A binder for this DUF3581 domain-containing protein has two kinds of chemistry to satisfy at once. The site places nonpolar side chains on strands and helices close to arginines, lysines and an aspartate, so the binder must cover greasy surface without stranding a charge. All structures and binding effects described here are computed, and none is measured.

The target sequence is MFLDDFHTVTDDRLCITAEQASRFAKCIAGDYNPIHDPDARRFCVPGDLLFALVMARFGLAQRMTFHFKGMVGDSVPLCFAQHGDTVSVTDHHGKVYLEVERGGDITHDAGVIEAFTRRYVAFSGRNFPHYLKPLMEEQGVMFNPQRPLVIYDSMGFSLSRLDVAEAGVAFTGATLDVTGKRGDALLQFQMTDADTVIGHGSKKLVVSGLREYDPPVMDAFVEQFMSLKAHSATTG

The starting design, an 80-residue minibinder, is SSGYVLNREADLENLAFLREYFREKGMKEQVRMAEEAMEAVRNAKTKADKERVGELWLALFESSGGRLFLIFFYFYLFYN

Computed backbone of the complex, before any changes:
């Protein structure tokens, strides 16, 4: 199975090592965020890997909303459970890491699930500088480059059908609603079967500390970010 | 790389934002934690004070889970 190399199941508990998580982030999602490196001080399993595992284990529903509620550390034993329309990911202490609300019909077609999962995580891994930076620049604002704070508030999608031959995910646009120093960004995407749009979704980000866009300052930040990303790619 | 580096103005700005964000979400424990962290930031003078501020940030980050998933830039730059 597509995800077999990125987790281990022992005694009905699912574990993800830092090495497995890092390989998923880089090789599948194209996400070179150093927080997913095995030697990161606050190593964190990518949320996109938890998304992928819920999809693979419980199927793809026509409507899904993902609420990430905890950072999964190296090798934490996880319990994936369904209660009605809700799927939860927890540890043995009862800490909740992810809650997923589902609606509509459900498919367990592994090919469809893998195709959407791969396309979505490749899209999802490109947030900054591909989507968020241009959005801030357009509005003449930027986060505080010394202490940037961006919250991934939520993600959800809705599909009109589940019998999909050629799955696709594509960015369709974004908005940024600025209120004082706070920005509420909505990154929109469409889901397709070949050339046919079969669904839509969005990611909501909330940005703190907005101030006037300063191109030299932002360029320096991007250069630093790209340097960290390049370093992470060579040390994996 | 070895610990929390105090930036009083930026930390207070972000913590006040988080306090209000958590209030909107009805996350009362995280509101209290943000307020505690703000007080610690305001009063930090010694190395031990600054280490405690760092511990309060980490507790808030872990308690807030997925809602702070993309604060990676802050956390990485802040602790690296």
């Amino acid at each position: 199975m597509f995800l077999d190399d990125f987790h281990t199941v022992t005694d009905d508990r699912l574990c993800i090592t830092a090495e497995q998580a890092s390989r998923f982030a880089k090789c599948i999602a194209g996400d070179y965020n150093p927080i997913h490196d095995p030697d990161a001080r606050r190593f964190c399993v990518p949320g996109d890997l938890l998304f992928a595992l819920v999809m693979a284990r419980f199927g793809l529903a026509q409507r899904m909303t993902f609420h990430f509620k905890g950072m999964v550390g190296d090798s934490v034993p996880l319990c994936f459970a369904q209660h009605g329309d809700t799927v939860s990911v927890t540890d043995h202490h009862g800490k909740v890491y992810l809650e997923v609300e589902r609606g509509g019909d459900i498919t367990h077609d592994a090919g469809v699930i893998e195709a959407f999962t791969r396309r979505y995580v490749a899209f999802s891994g490109r947030n900054f500088p591909h989507y968020l930076k241009p959005l801030m620049e357009e509005q003449g604002v930027m986060f505080n480059p010394q202490r940037p704070l961006v919250i991934y508030d939520s993600m959800g999608f809705s599909l009109s059908r589940l019998d999909v031959a050629e799955a696709g995910v594509a960015f369709t646009g974004a908005t940024l609603d600025v209120t004082g120093k706070r920005g509420d960004a909505l990154l929109q995407f469409q889901m397709t079967d070949a050339d046919t749009v079969i669904g839509h979704g969005s990611k909501k980000l909330v940005v703190s500390g907005l101030r006037e866009y300063d191109p030299p300052v932002m360029d320096a930040f991007v250069e630093q970010f790209m340097s960290l990303k390049a370093h992470s790619a060579t040390t994996g | 790389s070895s610990g929390y580096v105090l930036n009083r103005e930026a930390d207070l700005e972000n913590l006040a934002f988080l306090r209000e964000y958590f209030r909107e979400k009805g996350m009362k424990e995280q509101v209290r934690m943000a307020e505690e962290a703000m007080e610690a930031v305001r009063n930090a003078k010694t190395k031990a004070d600054k280490e405690r501020v760092g511990e309060l940030w980490l507790a808030l980050f872990e308690s807030s889970g997925g809602r702070l998933f993309l604060i990676f830039f802050y956390f990485y730059l802040f602790y690296n």

Each round makes substitutions in the binder and compares the variant with the current lead, initially the starting design.

## Round 1: I71L/F73M

In binder helix 4, I71 grazes target L149 and V150, while F73 rests on target P148. The predicted consequence of I71L/F73M is that binding holds, and the lead is unchanged. L71 finds no lasting partner and binder F61 leaves target M71, but M73 reaches target F221 and F225. One nonpolar contact seems to be traded for another.

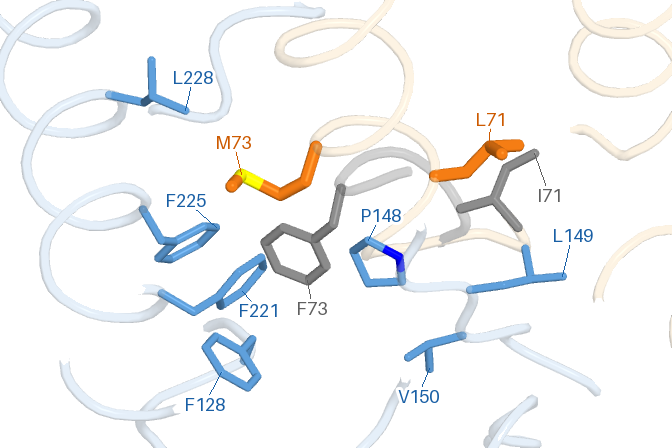
I71L/F73M near target P148, F221 and F225, with old side chains gray, new ones orange and target residues blue. The close-ups each come from a single predicted structure, whose polar contacts are dashed; some don't hold up in repeat predictions, and the text doesn't count them.

## Round 2: N7A/F75V

Binder loop residue N7 hydrogen-bonds to target Q146 and lies against R147; F75, in helix 4, skims target I35. The N7A/F75V variant is predicted to bind less strongly and is set aside. A7 still touches both partners but loses the hydrogen bond, and V75 meets target P34. Either the missing polar group or the smaller hydrophobe could be responsible.

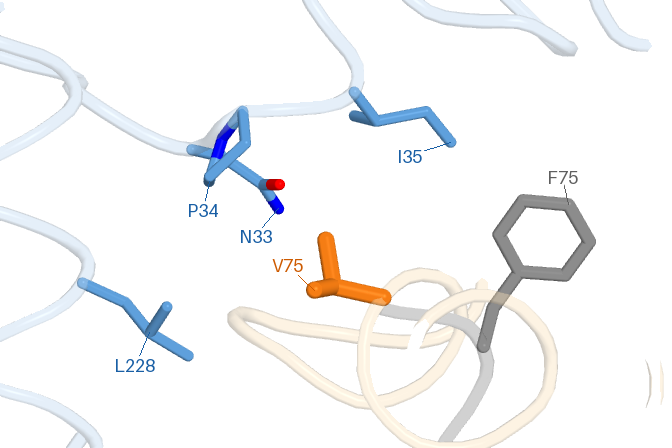
F75V near target P34 and I35, with the old binder overlaid on the new pose.

## Round 3: S1Q/F75W

The binder's terminal S1 lightly contacts target R41, as F75 does target I35. For the S1Q/F75W variant, binding is expected to persist unchanged, so the lead stays. Q1 makes a backbone hydrogen bond to R41, and W75 spreads over target P34, I35 and L228. There is evidently room for an indole, though the added contacts bring no clear gain.

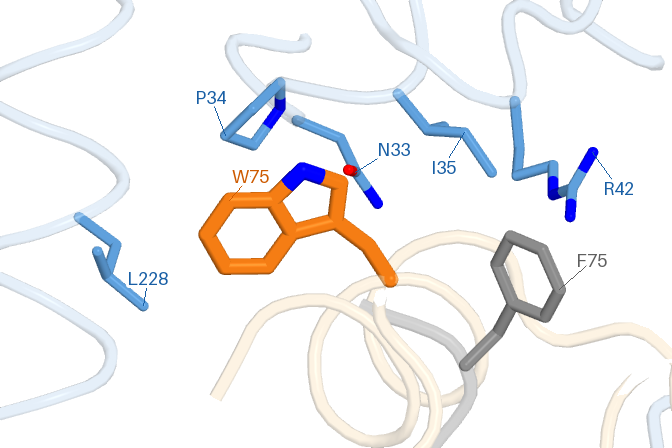
F75W beside target P34, I35 and L228.

## Round 4: Y21T/K25D/L70F

On binder helix 1, Y21 covers target I151 and hydrogen-bonds to D153, which also forms a salt bridge with binder K25. Binder loop residue L70 sits against target V150. For predicted binding, Y21T/K25D/L70F is detrimental and is dropped. T21 and D25 disengage, F70 only brushes V150, and binder N14 loses its hydrogen bond to target S208. Depriving D153 of both partners is a plausible cause.

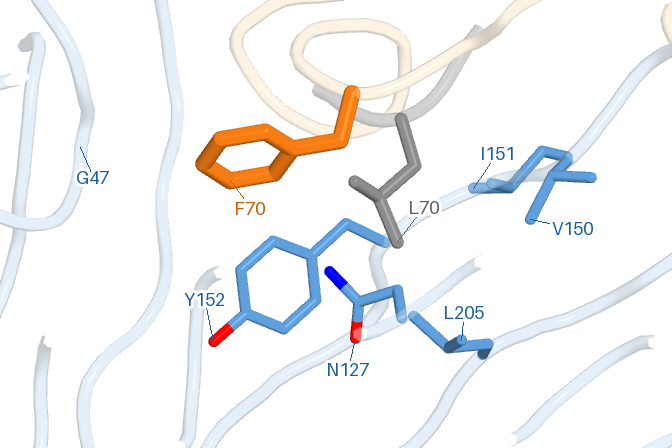
L70F beside target V150, I151 and Y152.

## Round 5: F17Y/Y76V

F17, in binder helix 1, lies across target L149, I151, R182, V206 and S208; Y76, in helix 4, has no regular partner. With F17Y/Y76V, predicted binding worsens sharply, and the lead stands. Y17 hydrogen-bonds to R182 but leaves L149, binder N14 again loses target S208, and V76 remains unengaged. The hydroxyl may crowd this spot, although its effect is not isolated.

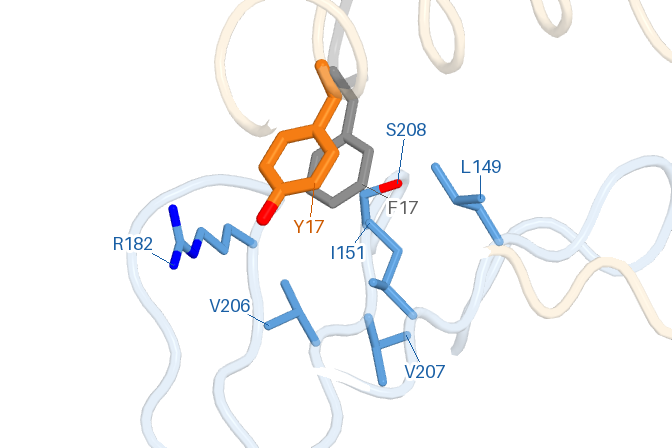
F17Y among target L149, I151, R182, V206 and S208.

## Round 6: S1G/S63A/F75Y

Binder S1 and F75 lie at the fringes of target R41 and I35, respectively, and S63 in helix 3 makes no consistent contact. The S1G/S63A/F75Y variant is predicted to bind about as strongly as the lead, which is retained. G1 and A63 behave like their predecessors, while Y75 meets target L228. Position 75 appears to accept several large aromatics.

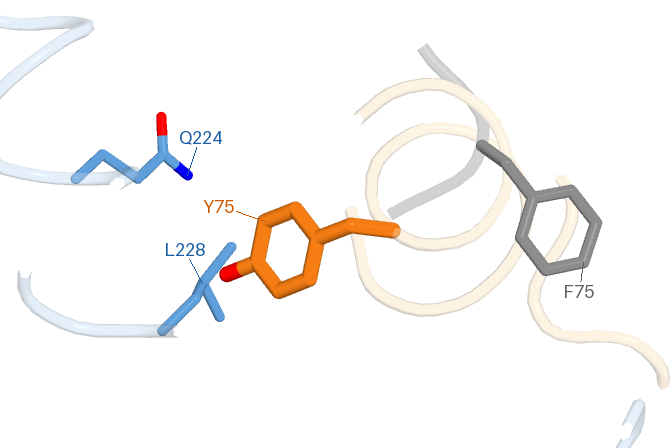
F75Y near target Q224 and L228, with the old binder overlaid on the new pose.

## Round 7: S1G/N7D

Binder S1 grazes target R41, while N7 bonds to target Q146 and leans on R147. For S1G/N7D, modelled binding remains level, and the lead is kept. G1 disengages and D7 makes only glancing contact, while binder F17 gains target V207 and binder Y76 gains R147. The Q146 hydrogen bond thus looks dispensable here, so its loss alone may not explain round 2.

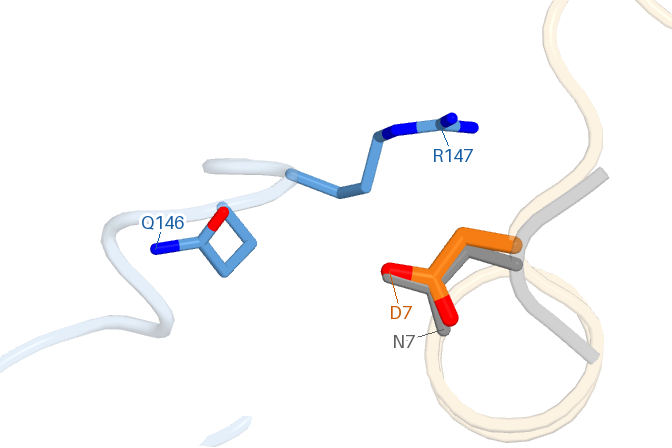
N7D beside target Q146 and R147.

## Round 8: F17V/L77E

Binder F17 spans the target strands around I151 and V206, and L77 in helix 4 just reaches target L228. For predicted binding, F17V/L77E is beneficial, and the variant becomes the current lead. V17 keeps only target R182 and S208, and E77 has no stable partner. However, binder Y21 now lies against target D153 and V206, and binder E13 against target K181. A smaller residue may let helix 1 settle closer, though L77E could also contribute.

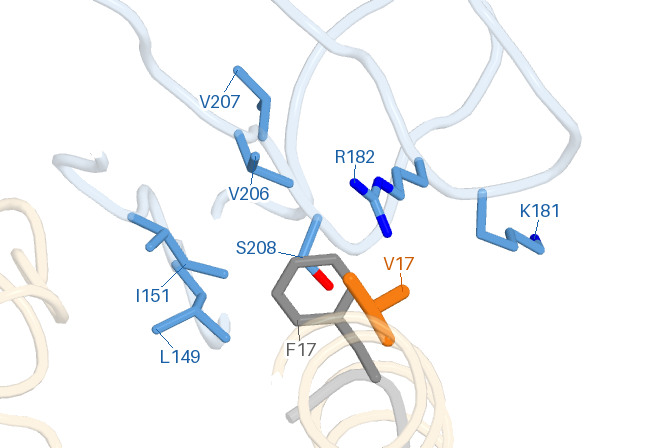
F17V among target I151, R182, V206 and S208.

## Round 9: L58I/F61W/I71F

In binder helix 3, L58 rests on target R42 and F61 is now unengaged; I71 skims target P148. The computed result of L58I/F61W/I71F is that binding holds, leaving the lead in place. I58 keeps R42, W61 reaches target R42 and M71, and F71 meets target F128, P148 and V150. Binder L68 loses target L149, which may offset these gains.

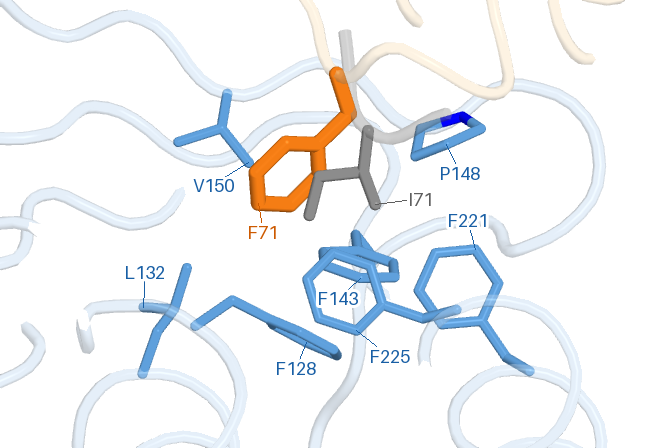
I71F near target F128, P148 and V150.

## Round 10: L18R/Y21F/F75H

Binder L18 covers target L149 and I151. Binder Y21 lies on target I151, D153 and V206 and hydrogen-bonds to D153, while F75 has no persistent contact. The L18R/Y21F/F75H variant is predicted to bind far less strongly and is discarded. The binder repositions, R18 loses I151, F21 cannot make the hydrogen bond, and H75 remains unengaged. Placing a charge on nonpolar surface while removing an aspartate's partner is likely costly.

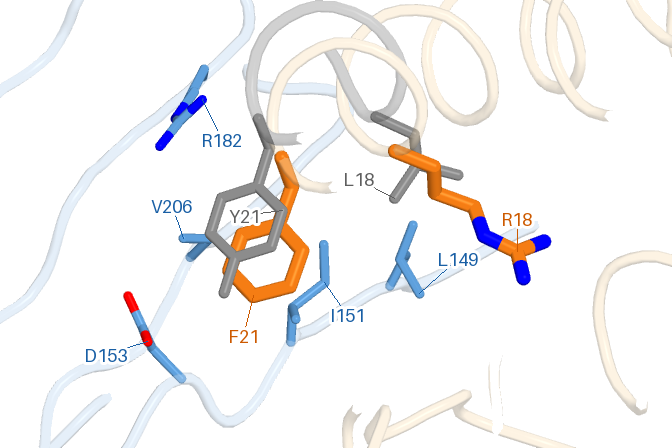
Y21F and L18R near target L149, I151 and D153.

## Round 11: L58F/F72G/Y79K

Binder L58 contacts target R42; in helix 4, F72 has no settled partner and Y79 brushes target R41. For L58F/F72G/Y79K, binding is expected to persist unchanged, and the lead stays. F58 keeps R42, while G72 and K79 make no sustained contact. In this pose, the two deleted rings seem to contribute little.

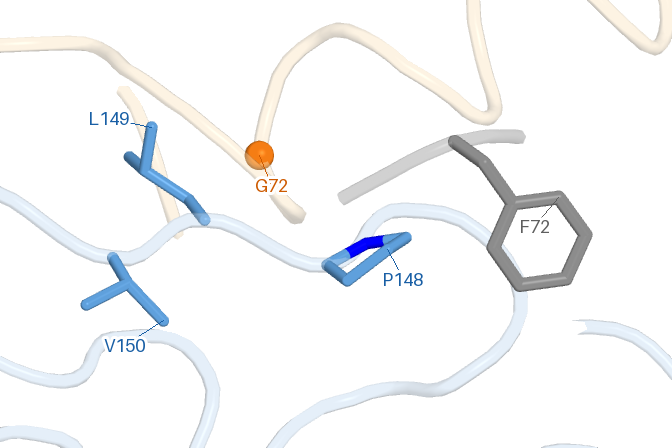
F72G near target P148, L149 and V150, with the old binder overlaid on the new pose.

## Round 12: V5P/F61W/I71F

Binder loop residue V5 makes a backbone hydrogen bond to target R147, F61 is unengaged, and I71 grazes target P148. For predicted binding, V5P/F61W/I71F is beneficial, giving a new current lead. P5 preserves the hydrogen bond, W61 contacts target I35, R42 and M71, and F71 pairs backbone to backbone with P148. Binder L70 gains target F225, and binder N80 engages target A40 and R41.

Round 9 had the same aromatics without a gain, but carried L58I and lacked V5P. Proline may stiffen the loop, or leucine may suit position 58 better; the comparison cannot separate these explanations.

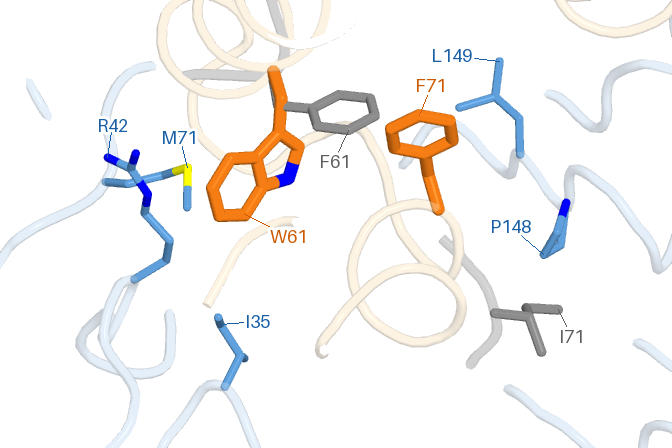
I71F and F61W near target I35, R42, M71 and P148, with the old binder overlaid on the new pose.

## Round 13: Y4H/E62A

Binder loop residue Y4 skims target R147, and E62 in helix 3 forms a salt bridge with target R42. With Y4H/E62A, predicted binding worsens, so the lead stands. H4 disengages, A62 only grazes target K95, and the binder moves. Despite some new contacts, binder R67 loses its hydrogen bond to the backbone of target F68, and binder L70 leaves target F143 and F225. The salt bridge may help hold the binder in register.

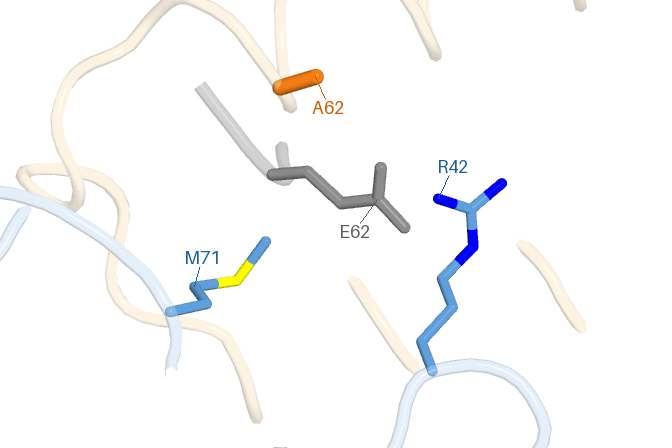
E62A near target R42 and M71.

## Round 14: D11S/V17N/E24K

Along binder helix 1, D11 and E24 form salt bridges with target R147 and R182, respectively, and V17 touches target R182 and S208. The D11S/V17N/E24K variant is predicted to bind far less strongly and is rejected. No reliable arrangement of the complex emerges, so new contacts cannot be described. Removing one acid, reversing another and making a nonpolar position polar plausibly undermines the whole helix face.

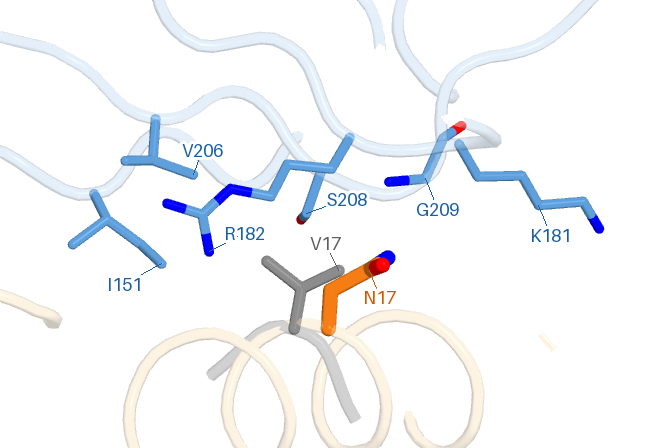
V17N near target R182, V206 and S208.

## Round 15: L58F/Y79R

Binder L58 lies against target R42, which binder Y79 also brushes. For L58F/Y79R, modelled binding deteriorates, and the lead is kept. F58 retains R42, but R79 finds no partner. The binder's loop rearranges its contacts: R67 loses target F68, and L70 trades target F143 and F225 for V150. L58F was tolerated in round 11, so the cause may be the added arginine near target R41 and R42, or a less forgiving lead.

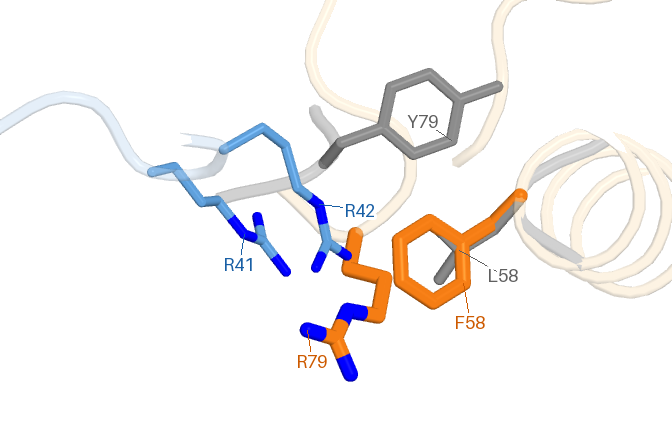
Y79R and L58F near target R41 and R42, with the old binder overlaid on the new pose.

## Round 16: E24K/L58F/R67D

Binder E24 pairs with target R182, and L58 touches target R42. Binder loop residue R67 lies along target I151 and Y152 and hydrogen-bonds to the backbones of target F68 and Y152. For predicted binding, E24K/L58F/R67D is detrimental and is not adopted. K24 puts a positive charge beside R182, F58 keeps R42, and D67 retains only nonbonded contact with Y152. Repulsion and lost hydrogen bonds probably both matter.

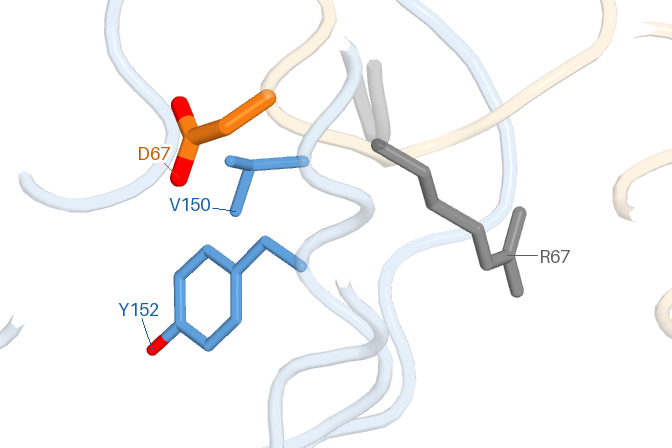
R67D near target V150 and Y152, with the old binder overlaid on the new pose.

## Round 17: E62V/L68Y/F72Q

Binder E62 pairs with target R42, L68 rests on target L149, and F72 now contacts target I35 and R42. With E62V/L68Y/F72Q, predicted binding worsens, and the lead remains. V62 merely grazes target M71, Y68 adds target I151, and Q72 moves to target R147. Binder F69 leaves target V150, and binder L70 leaves target F143 and F225. As in round 13, losing the acid at 62 accompanies a disturbed loop, though the other substitutions may share the blame.

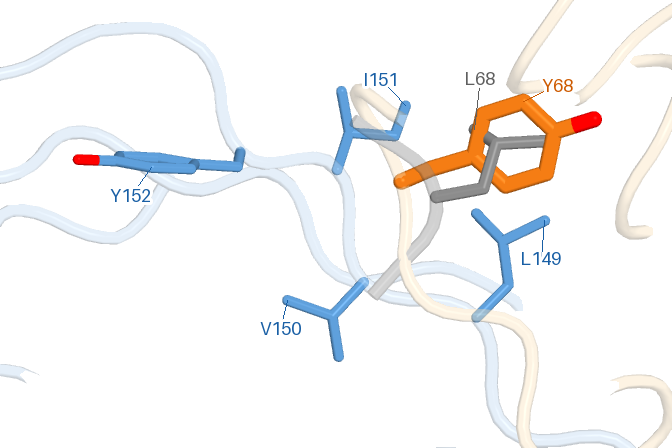
L68Y beside target L149, V150 and I151.

## Round 18: A10S/E13Q

In binder helix 1, A10 touches target R147, while E13 lies against target G209 and forms salt bridges with K181 and R211. The A10S/E13Q variant is predicted to bind less strongly and is set aside. S10 keeps R147 and adds a hydrogen bond to target N144, but Q13 only skims its surroundings. Binder L70 loses target F143 and F225, and binder F71 loses its backbone bond to target P148. A neutral amide is probably a poor replacement for a carboxylate between two cations.

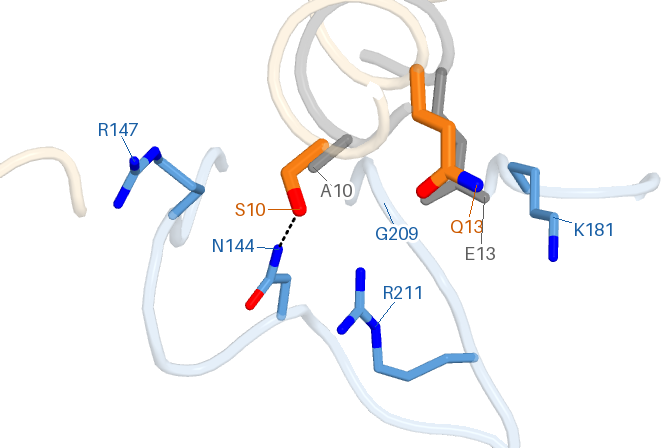
E13Q and A10S near target N144, R147, K181 and R211.

## What the target wants

The best design overall is the round 12 lead, carrying V5P/F17V/F61W/I71F/L77E. Its interface is modelled with confidence, and it is predicted to bind far better than the starting design.

Its sequence is SSGYPLNREADLENLAVLREYFREKGMKEQVRMAEEAMEAVRNAKTKADKERVGELWLALWESSGGRLFLFFFYFYEFYN

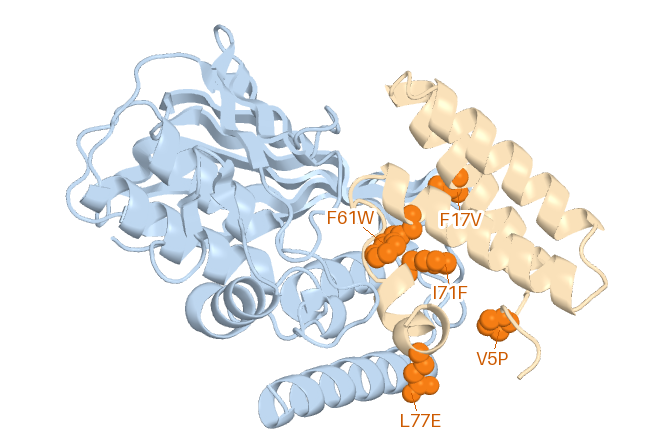
The final complex, with the target pale blue, the binder pale orange and side chains that differ from the start as orange spheres.

Because substitutions come in groups, the preferences of single positions are inferences. The predictions favor acids facing the target's cations: binder D11 at R147, E13 at K181 and R211, E24 at R182, and E62 at R42. Target D153 calls for the reverse, a hydroxyl from binder Y21 and a positive charge from binder K25. Between these charges, helix 1 is best served by a compact hydrophobe at 17, leucine at 18 over target L149 and I151, and N14 bonded to target R147 and S208.

In the favored pose, binder R67, F69 and F71 pair backbone to backbone with target Y152, V150 and P148. Nonpolar binder residues fill out the interface, with L70 at target F143 and F225, F73 at target P34, F225 and L228, and W61 at target I35, R42 and M71.

The predictions argue against neutralizing or reversing the paired charges, placing polar groups at 17 or 18, and dislodging the loop from 67 to 70. Extra contacts alone are no guide, since they often leave predicted binding unchanged.